Substitutions in a nanobody against a HEAT repeat protein

The target was a HEAT repeat-containing protein from Achromobacter sp. MFA1 R4, possibly a single domain of it: MANLYTKSEIERLLGSTDRSVVADALLNLCFNSDDPEWILDKCIQAIKDGGDDEIKGLAITCIGHVARMHKRIDRNRVMPILDRELDNPVLSGRAQDALDDIDQFVE

The starting binder was a nanobody (VHH) of 116 residues: EVQLQASGGGLVQAGGSLRLSCAASRSSVELLLTGWYRQAPGKQRELVASIFLFGTTIYPDSVKGRFAISRDNAENTVYLQMNSLKPEDTAVYYCNTISDSGQEFWGQGTQVTVSS

Modelled complex:
Amino acid sequence: MANLYTKSEIERLLGSTDRSVVADALLNLCFNSDDPEWILDKCIQAIKDGGDDEIKGLAITCIGHVARMHKRIDRNRVMPILDRELDNPVLSGRAQDALDDIDQFVE
Amino acid sequence: EVQLQASGGGLVQAGGSLRLSCAASRSSVELLLTGWYRQAPGKQRELVASIFLFGTTIYPDSVKGRFAISRDNAENTVYLQMNSLKPEDTAVYYCNTISDSGQEFWGQGTQVTVSS
Repeated sequence: MANLYTKSEIERLLGSTDRSVVADALLNLCFNSDDPEWILDKCIQAIKDGGDDEIKGLAITCIGHVARMHKRIDRNRVMPILDRELDNPVLSGRAQDALDDIDQFVE
Repeated sequence: EVQLQASGGGLVQAGGSLRLSCAASRSSVELLLTGWYRQAPGKQRELVASIFLFGTTIYPDSVKGRFAISRDNAENTVYLQMNSLKPEDTAVYYCNTISDSGQEFWGQGTQVTVSS
């Protein structure tokens, strides 16, 4: 899909204090960008920034999307993060889904 | 699993309006984004509108100001209001959605024909 926002515009939105703005920006970069390394970088930052389980959950879903669509993912970067989130009762289902996507689609 | 029903297409004179609807069959699944795409004969499918989980909308320049996407969460339905229609808007229009698992689902197309 074409990305109708530049990376700079998306990164500005990701810095918003309005969580709804951050969430929609994350979805936009995930589903409208063809740069999987940039998508992963932003998803990992969102999970590590660590505040909002809804934002973290969307980032985890986006990691699964990268696995499904791009078939390649840096396991060393994502596996420790996903494994940690299996211990979070709010996020464990999404984390398992992303792990299943990596197992199924990543070469 | 999400099933999408797109409707509202038809024949309209240039300058006219139509409203397309995209109804999702399952209300228990949270939808992360919904989009409308169109494809004219011999052309690539192109995005004409998206609405994200919290209501952010995006449009390409070709329809900005003429088309408006909106969502009724209670009815699990997304609408595309198309105003000031031009013959070049003639296409099959498709809706799609991304579920909370990240899976993509597409509706069947609805034909929009704009006569001069």

The site was mostly helical. It offered nonpolar target residues such as L27, F31 and L58, acidic D24, E54, D97 and D101, and basic R68 and R94, with L4 and Y5 in a loop. Residues are numbered sequentially along each chain, not by an antibody scheme.

All structures and binding outcomes here are computational estimates, and none was measured. Each round changed the reference, meaning the best design up to that point. Substitutions always refer to the binder.

Round 1. L32Q changed a CDR1 leucine that packed against target L27 and L58. Carrying it, the binder was predicted to interact far more weakly than the reference. No reliable pose emerged, perhaps because a polar amide is a poor partner for two leucines.

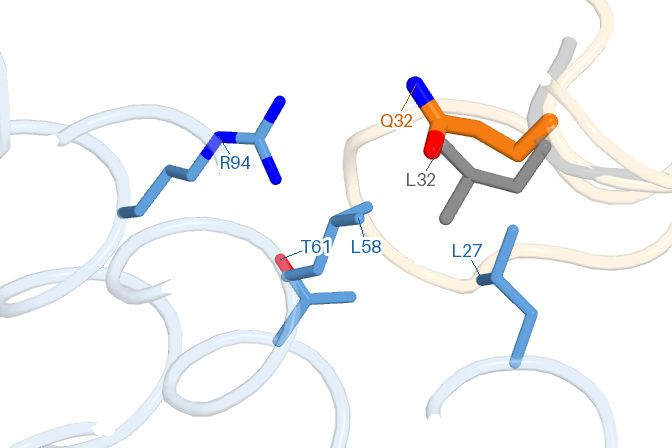
L32Q near target L27, L58, T61 and R94, with the old side chain gray, the new one orange and target residues blue. In every panel, a dashed line is a polar contact in that particular model; the discussion ignores those that don't recur across predictions.

Round 2. L53V shortened a CDR2 leucine that lay against target L27 and L58 while its backbone hydrogen-bonded to target D24. Compared with the reference, its predicted binding was judged much worse. The complex could not be modelled with confidence. Valine is also nonpolar, but may be too short to reach the same surface.

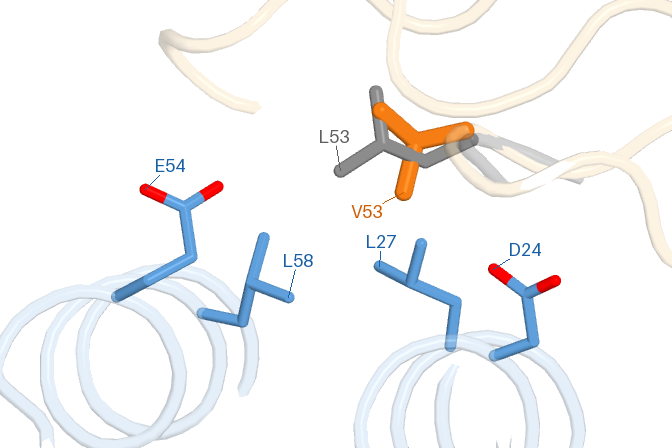
L53V with target D24, L27, E54 and L58.

Round 3. L33G+Y59K replaced a CDR1 leucine resting on target F31 and a CDR2 tyrosine that grazed target L4. The pair tended to worsen predicted binding. Binder G33 held no steady contact, and K59 still only grazed target L4. Binder L53 also lost target L27, and binder F54 lost target E54. Uncovering target F31 was a plausible cause, although neither substitution was tried alone.

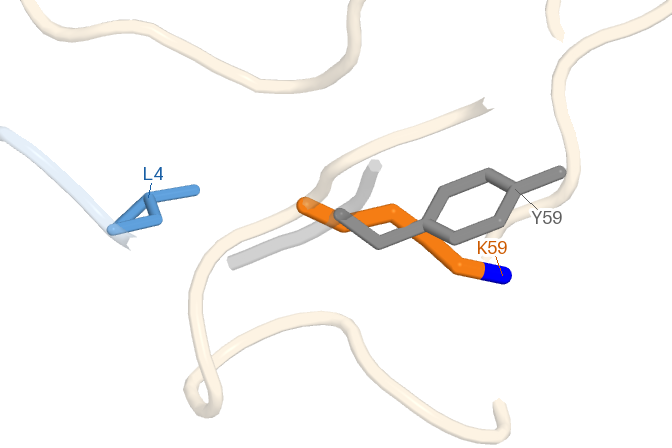
Y59K beside target L4.

Round 4. D100L+G102R altered CDR3, where the aspartate brushed target T61 and R94 and the glycine backbone hydrogen-bonded to target R68. With the reference as the baseline, the pair sharply lowered predicted affinity and gave no trustworthy pose. The new arginine might have been crowded or repelled near target R68, but its effect could not be separated from the loss of the aspartate.

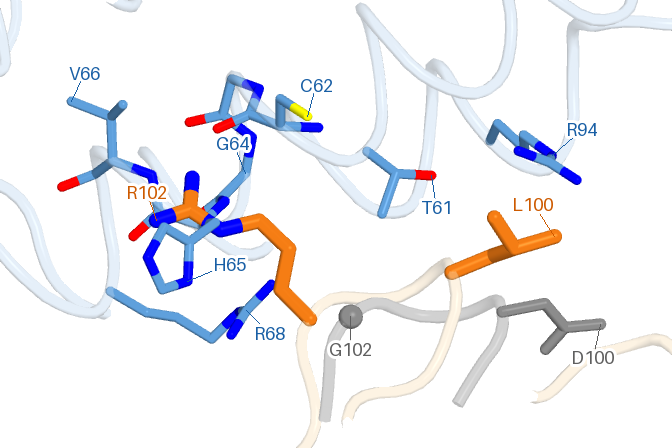
D100L+G102R laid onto the earlier design's pose, near target residues including T61, H65, R68 and R94.

Round 5. L32F put an aromatic ring in place of the leucine touching target L27 and L58. The model rated this binder as likely on par with the reference. Binder F32 kept both contacts and added target F31 and T61. Meanwhile, binder L53 lost target L58, and binder E30 no longer sat near the like charge of target E54. Gains and losses may have cancelled, and the starting design remained the reference.

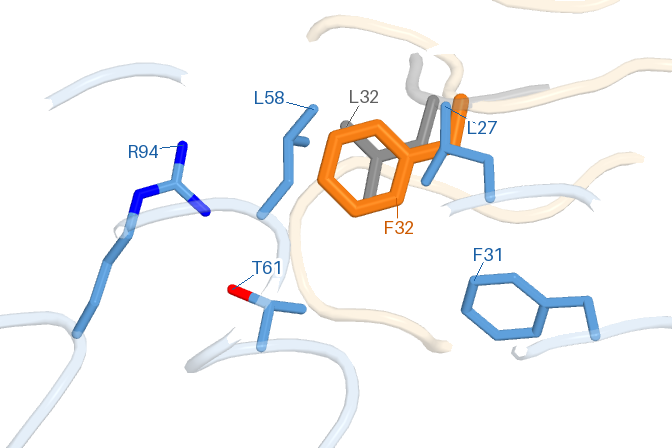
L32F among target L27, F31, L58, T61 and R94.

Round 6. G55Y added a large side chain to a CDR2 glycine whose backbone hydrogen-bonded to target D24. Predicted affinity went down steeply. The bond disappeared, and the tyrosine made only marginal contact with that aspartate. Glycine permits backbone angles that other residues resist, and the loop probably relied on that freedom.

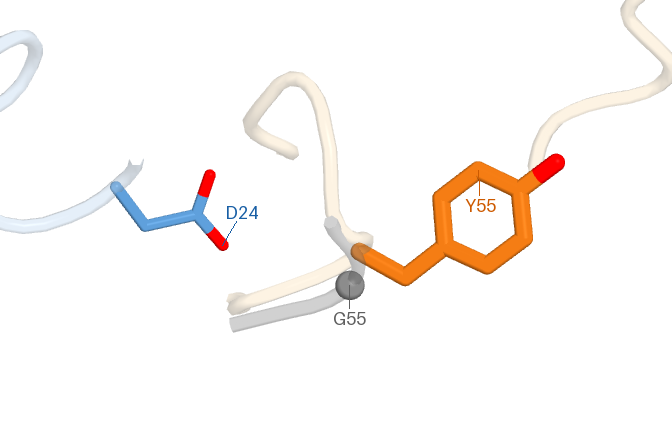
G55Y beside target D24.

Round 7. L32F+F54I combined the CDR1 phenylalanine with a change in CDR2. Binder L32 had touched target L27 and L58, while binder F54 lay across target S20, A23, D24 and E54 and made a backbone hydrogen bond to D24. Carrying both, the binder formed a far weaker predicted interaction than the reference, with no dependable pose. Since L32F alone had been neutral, suspicion fell on the lost ring at binder position 54, or on the combination.

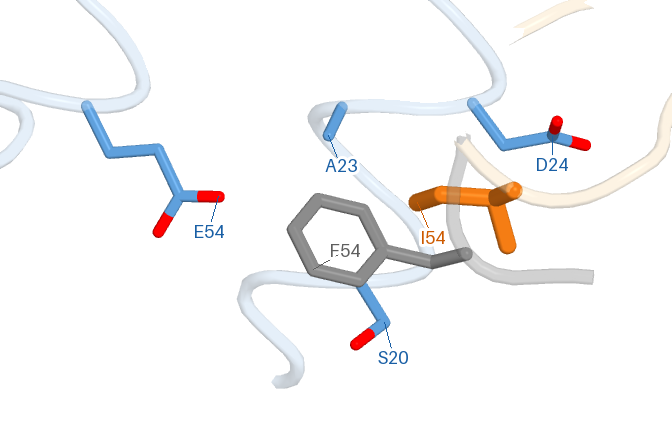
F54I with target S20, A23, D24 and E54.

Round 8. T56Y replaced a CDR2 threonine that packed on target D24 and hydrogen-bonded to it through both backbone and side chain. Against the reference, its modelled binding was judged worse. The tyrosine retained the packing and backbone bond, and gained packing and a hydrogen bond with target Y5. It gave up the side-chain bond to target D24, however, which was apparently worth more than the additions.

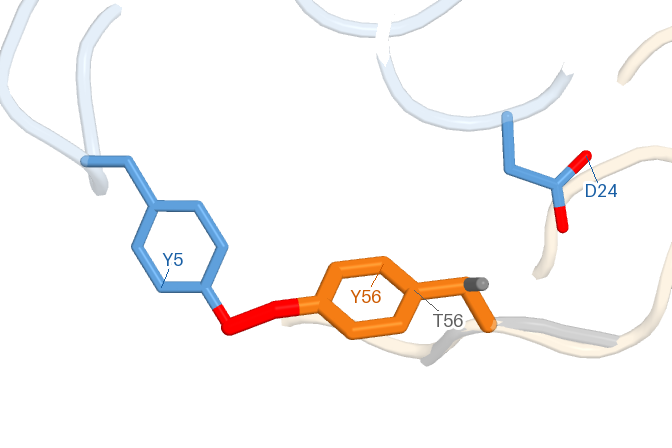
T56Y with target Y5 and D24.

Round 9. L32I swapped the leucine on target L27 and L58 for its isomer. This worsened predicted binding considerably. Binder I32 touched target L27 and F31 but not L58, and binder F52 lost target L27. Isoleucine branches closer to the backbone than leucine or phenylalanine, so shape probably mattered as well as hydrophobicity.

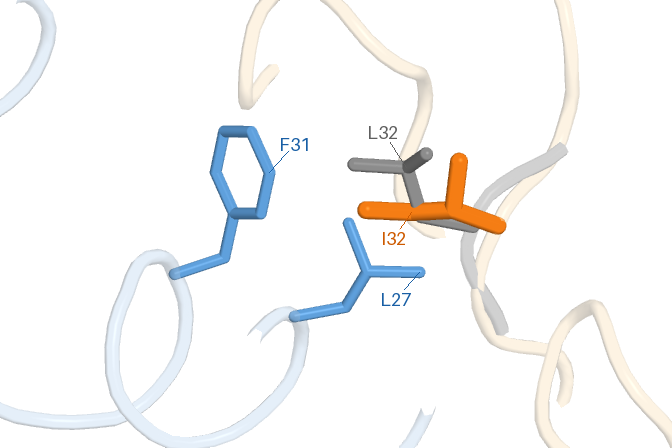
L32I with target L27 and F31, the old binder laid onto the new pose.

Round 10. L32P placed proline at the same CDR1 contact with target L27 and L58. Relative to the reference, it greatly lowered computed affinity, and no credible pose was found. Proline has little reach and constrains the backbone, either of which could have spoiled the packing.

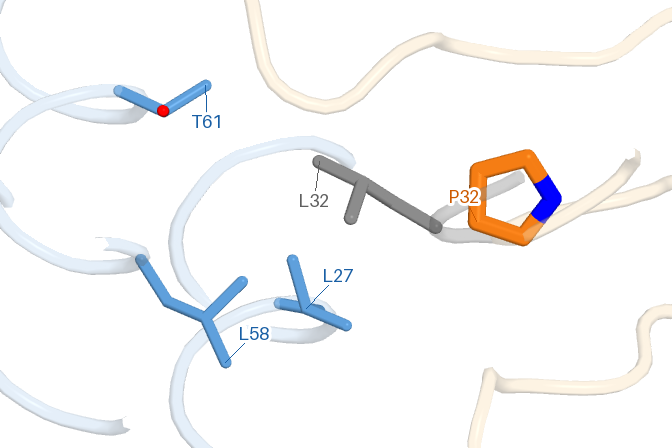
L32P laid onto the earlier design's pose, near target L27, L58 and T61.

Round 11. E30R reversed the charge of a CDR1 glutamate that sat close to the equally negative target E54. The prediction was for a binder likely tighter than the reference. Binder R30 formed a salt bridge with target E54, although it also approached the positive target R94, and binder F54 stopped packing on target E54. Turning repulsion into attraction probably outweighed those costs. This variant became the reference.

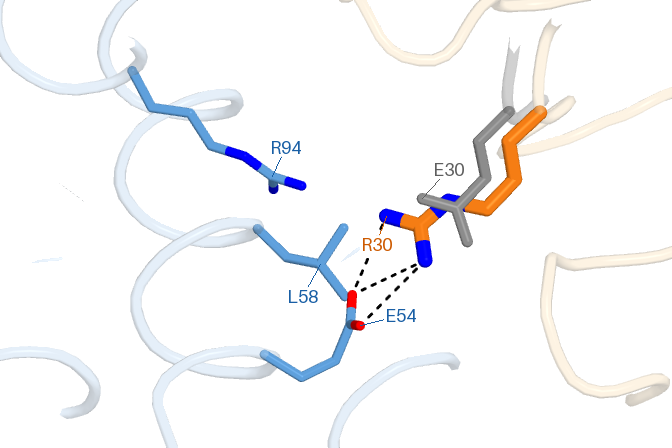
E30R with target E54, L58 and R94.

Round 12. F54S removed the CDR2 ring that now covered target S20, A23 and D24, at a residue whose backbone also bonded to D24. Predicted affinity fell a long way, and the pose was uncertain. Serine could in principle keep the backbone bond, so the missing ring surface was the likelier explanation.

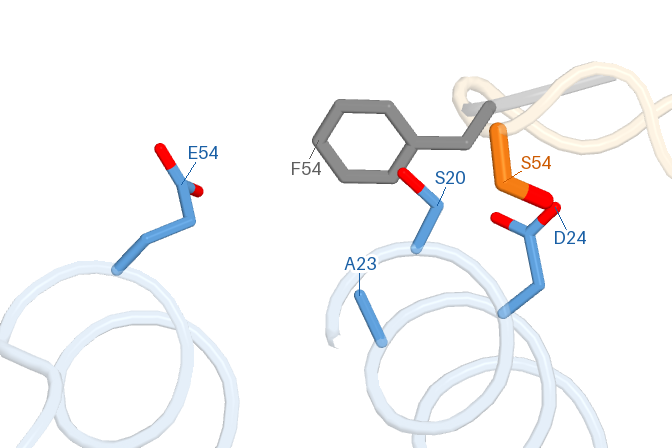
F54S laid onto the earlier design's pose, near target S20, A23, D24 and E54.

Round 13. R30G+F54P replaced the arginine paired with target E54 and the phenylalanine on target S20, A23 and D24. Carrying these, the binder was expected to interact much more weakly than the reference. No reliable pose was available to apportion the loss. Glycine cannot form the salt bridge, and proline lacks both the aromatic ring and a backbone NH to offer target D24.

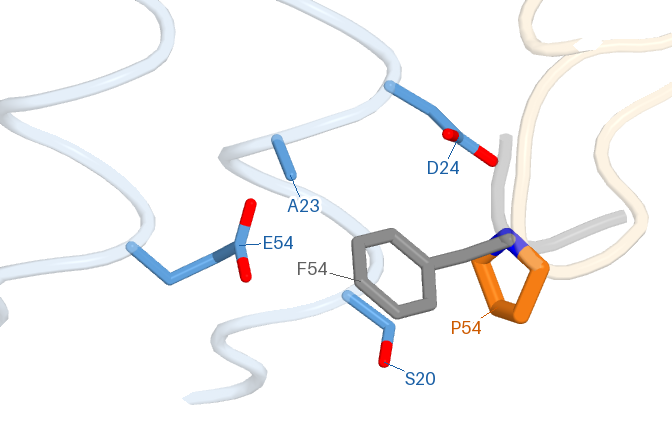
F54P laid onto the earlier design's pose, near target S20, A23, D24 and E54.

Round 14. T56S+G102T changed the CDR2 threonine bonded to target D24 and the CDR3 glycine whose backbone bonded to target R68. Set against the reference, the variant's predicted binding was judged better. Binder S56 preserved the packing and both kinds of hydrogen bond to target D24. Binder T102 traded the backbone bond for packing on target F31 and H65. That added surface may have helped, though neither substitution was isolated. Both joined E30R in the new reference.

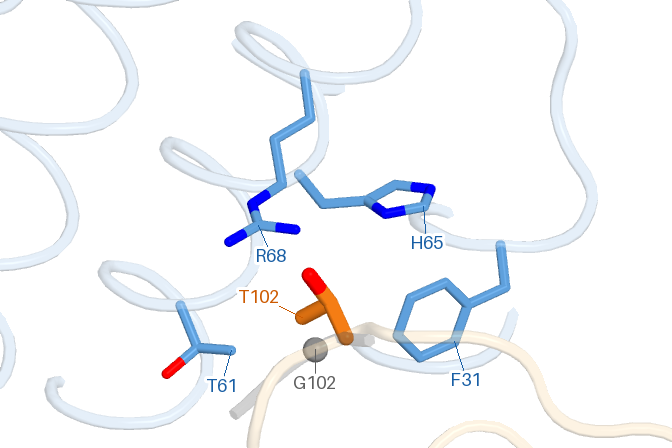
G102T with target F31, T61, H65 and R68.

Round 15. L33P+F54Y+S101R touched all three CDRs. Binder L33 had rested on target F31, F54 had covered target S20, A23 and D24, and S101 had skimmed target R68. Together the substitutions tended to improve predicted binding. Binder P33 still packed on target F31. Binder Y54 kept the ring's contacts and the backbone bond to target D24, adding packing and a hydrogen bond with target E54. Binder R101 packed against target D97 and formed a salt bridge with it. Elsewhere, binder L53 regained target L58, and binder T102 exchanged target F31 for T61 and R68. New polar bonds on top of retained packing plausibly explained the gain, but no single substitution could be credited. All three entered the reference.

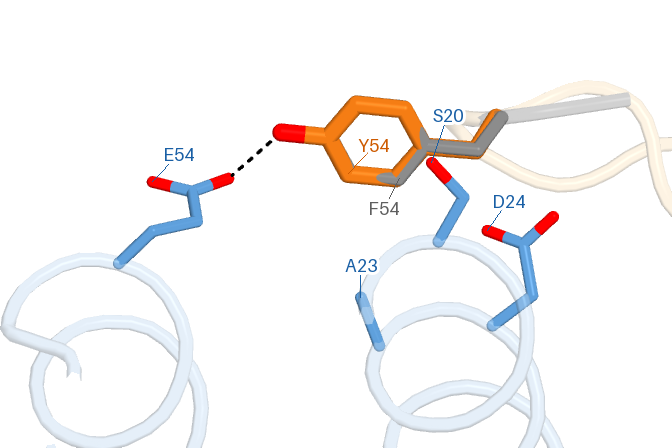
F54Y with target S20, A23, D24 and E54.

Round 16. F52I+Y54P+I98Y replaced the CDR2 phenylalanine on target D24, L27 and N28, the tyrosine spanning target S20, A23, D24 and E54, and a CDR3 isoleucine on target F31. Taking the reference as the baseline, the set lowered predicted affinity drastically and left no convincing pose. Removing two rings from CDR2 may have been responsible, but the individual effects were unknown.

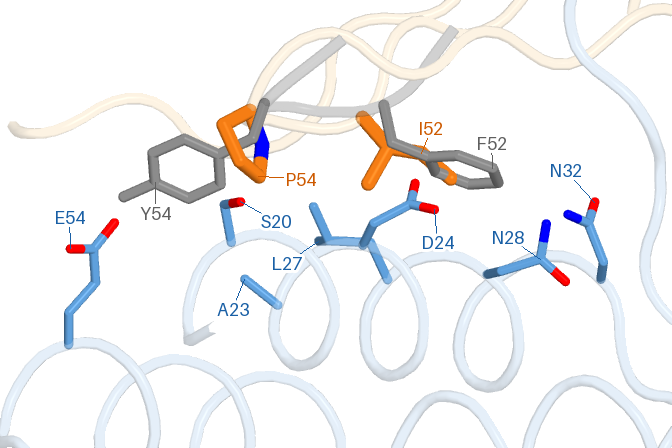
F52I and Y54P near target residues including S20, D24, L27, N28 and E54.

Round 17. L32I+Y54K+Y59F changed the leucine now on target L27 and F31, the tyrosine bonded to target D24 and E54, and the tyrosine at the fringe of target L4. The model rated this binder as likely far looser than the reference and could not place it confidently. L32I had already fared badly alone in the starting design, so the result said little about whether lysine could suit the nearby acidic residues.

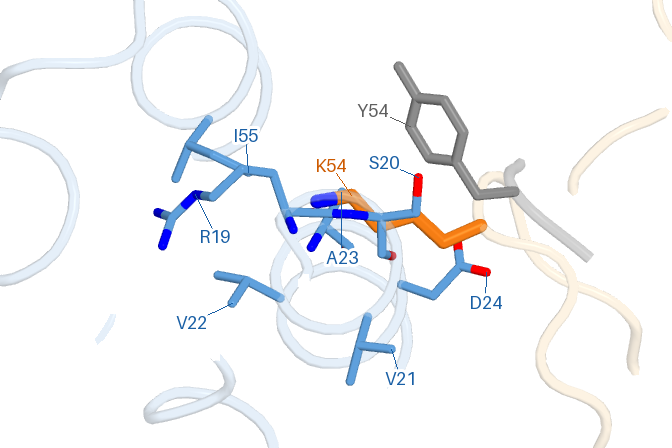
Y54K laid onto the earlier design's pose, near target residues including R19, S20, A23 and D24.

Round 18. L32Y+T57L replaced the leucine on target L27 and F31 and a CDR2 threonine that lightly touched target Y5. Predicted affinity dropped heavily, with no reliable pose. Phenylalanine had been tolerated at binder position 32, so burying a hydroxyl was one possible cause. T57L or the changes accumulated since then could also have mattered.

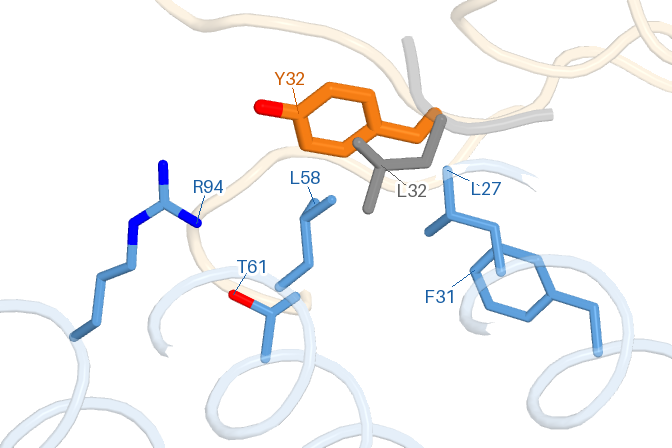
L32Y with target L27, F31, L58, T61 and R94.

The best design overall came from round 15 and carried E30R+L33P+F54Y+T56S+S101R+G102T. It was predicted to bind far better than the start, with a confidently modelled interface.

Its sequence was: EVQLQASGGGLVQAGGSLRLSCAASRSSVRLLPTGWYRQAPGKQRELVASIFLYGSTIYPDSVKGRFAISRDNAENTVYLQMNSLKPEDTAVYYCNTISDRTQEFWGQGTQVTVSS

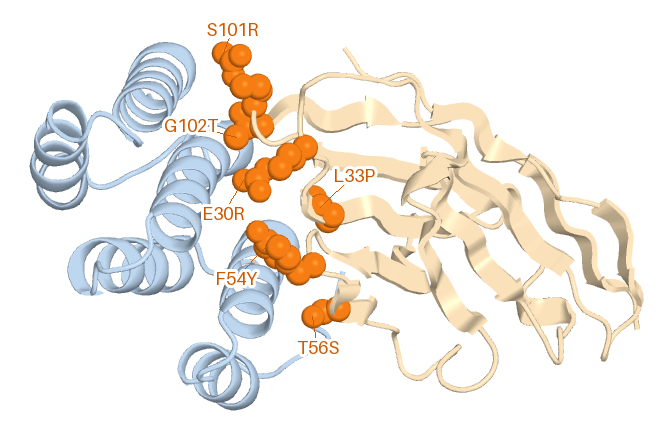
The whole final complex, with the target pale blue, the binder pale orange and side chains that differ from the start shown as orange spheres.

For this target, the predictions favor a CDR2 wrapped around target D24, with backbone hydrogen bonds from binder positions 53 to 56. That means leucine at 53, an aromatic ring at 54, glycine at 55 and a small hydroxyl side chain at 56. They also favor nonpolar cover for target L27, F31 and L58, supplied by binder F52, L53, I98, leucine or proline at 33, and leucine at 32, where phenylalanine was an even trade.

Around that core, the predictions favor arginine at binder position 30, opposite target E54. Binder Y54 bonding to target E54, R101 pairing with target D97, and T102 packing on target T61, H65 and R68 while bonding to R68 and D101 also suited the site, though each arrived with other substitutions.

The predictions argue against a negative charge facing target E54 and against glutamine, isoleucine or proline at binder position 32. They also disfavor valine at binder position 53, losing the ring at 54, and bulk at 55 or 56, even when it brings extra contacts.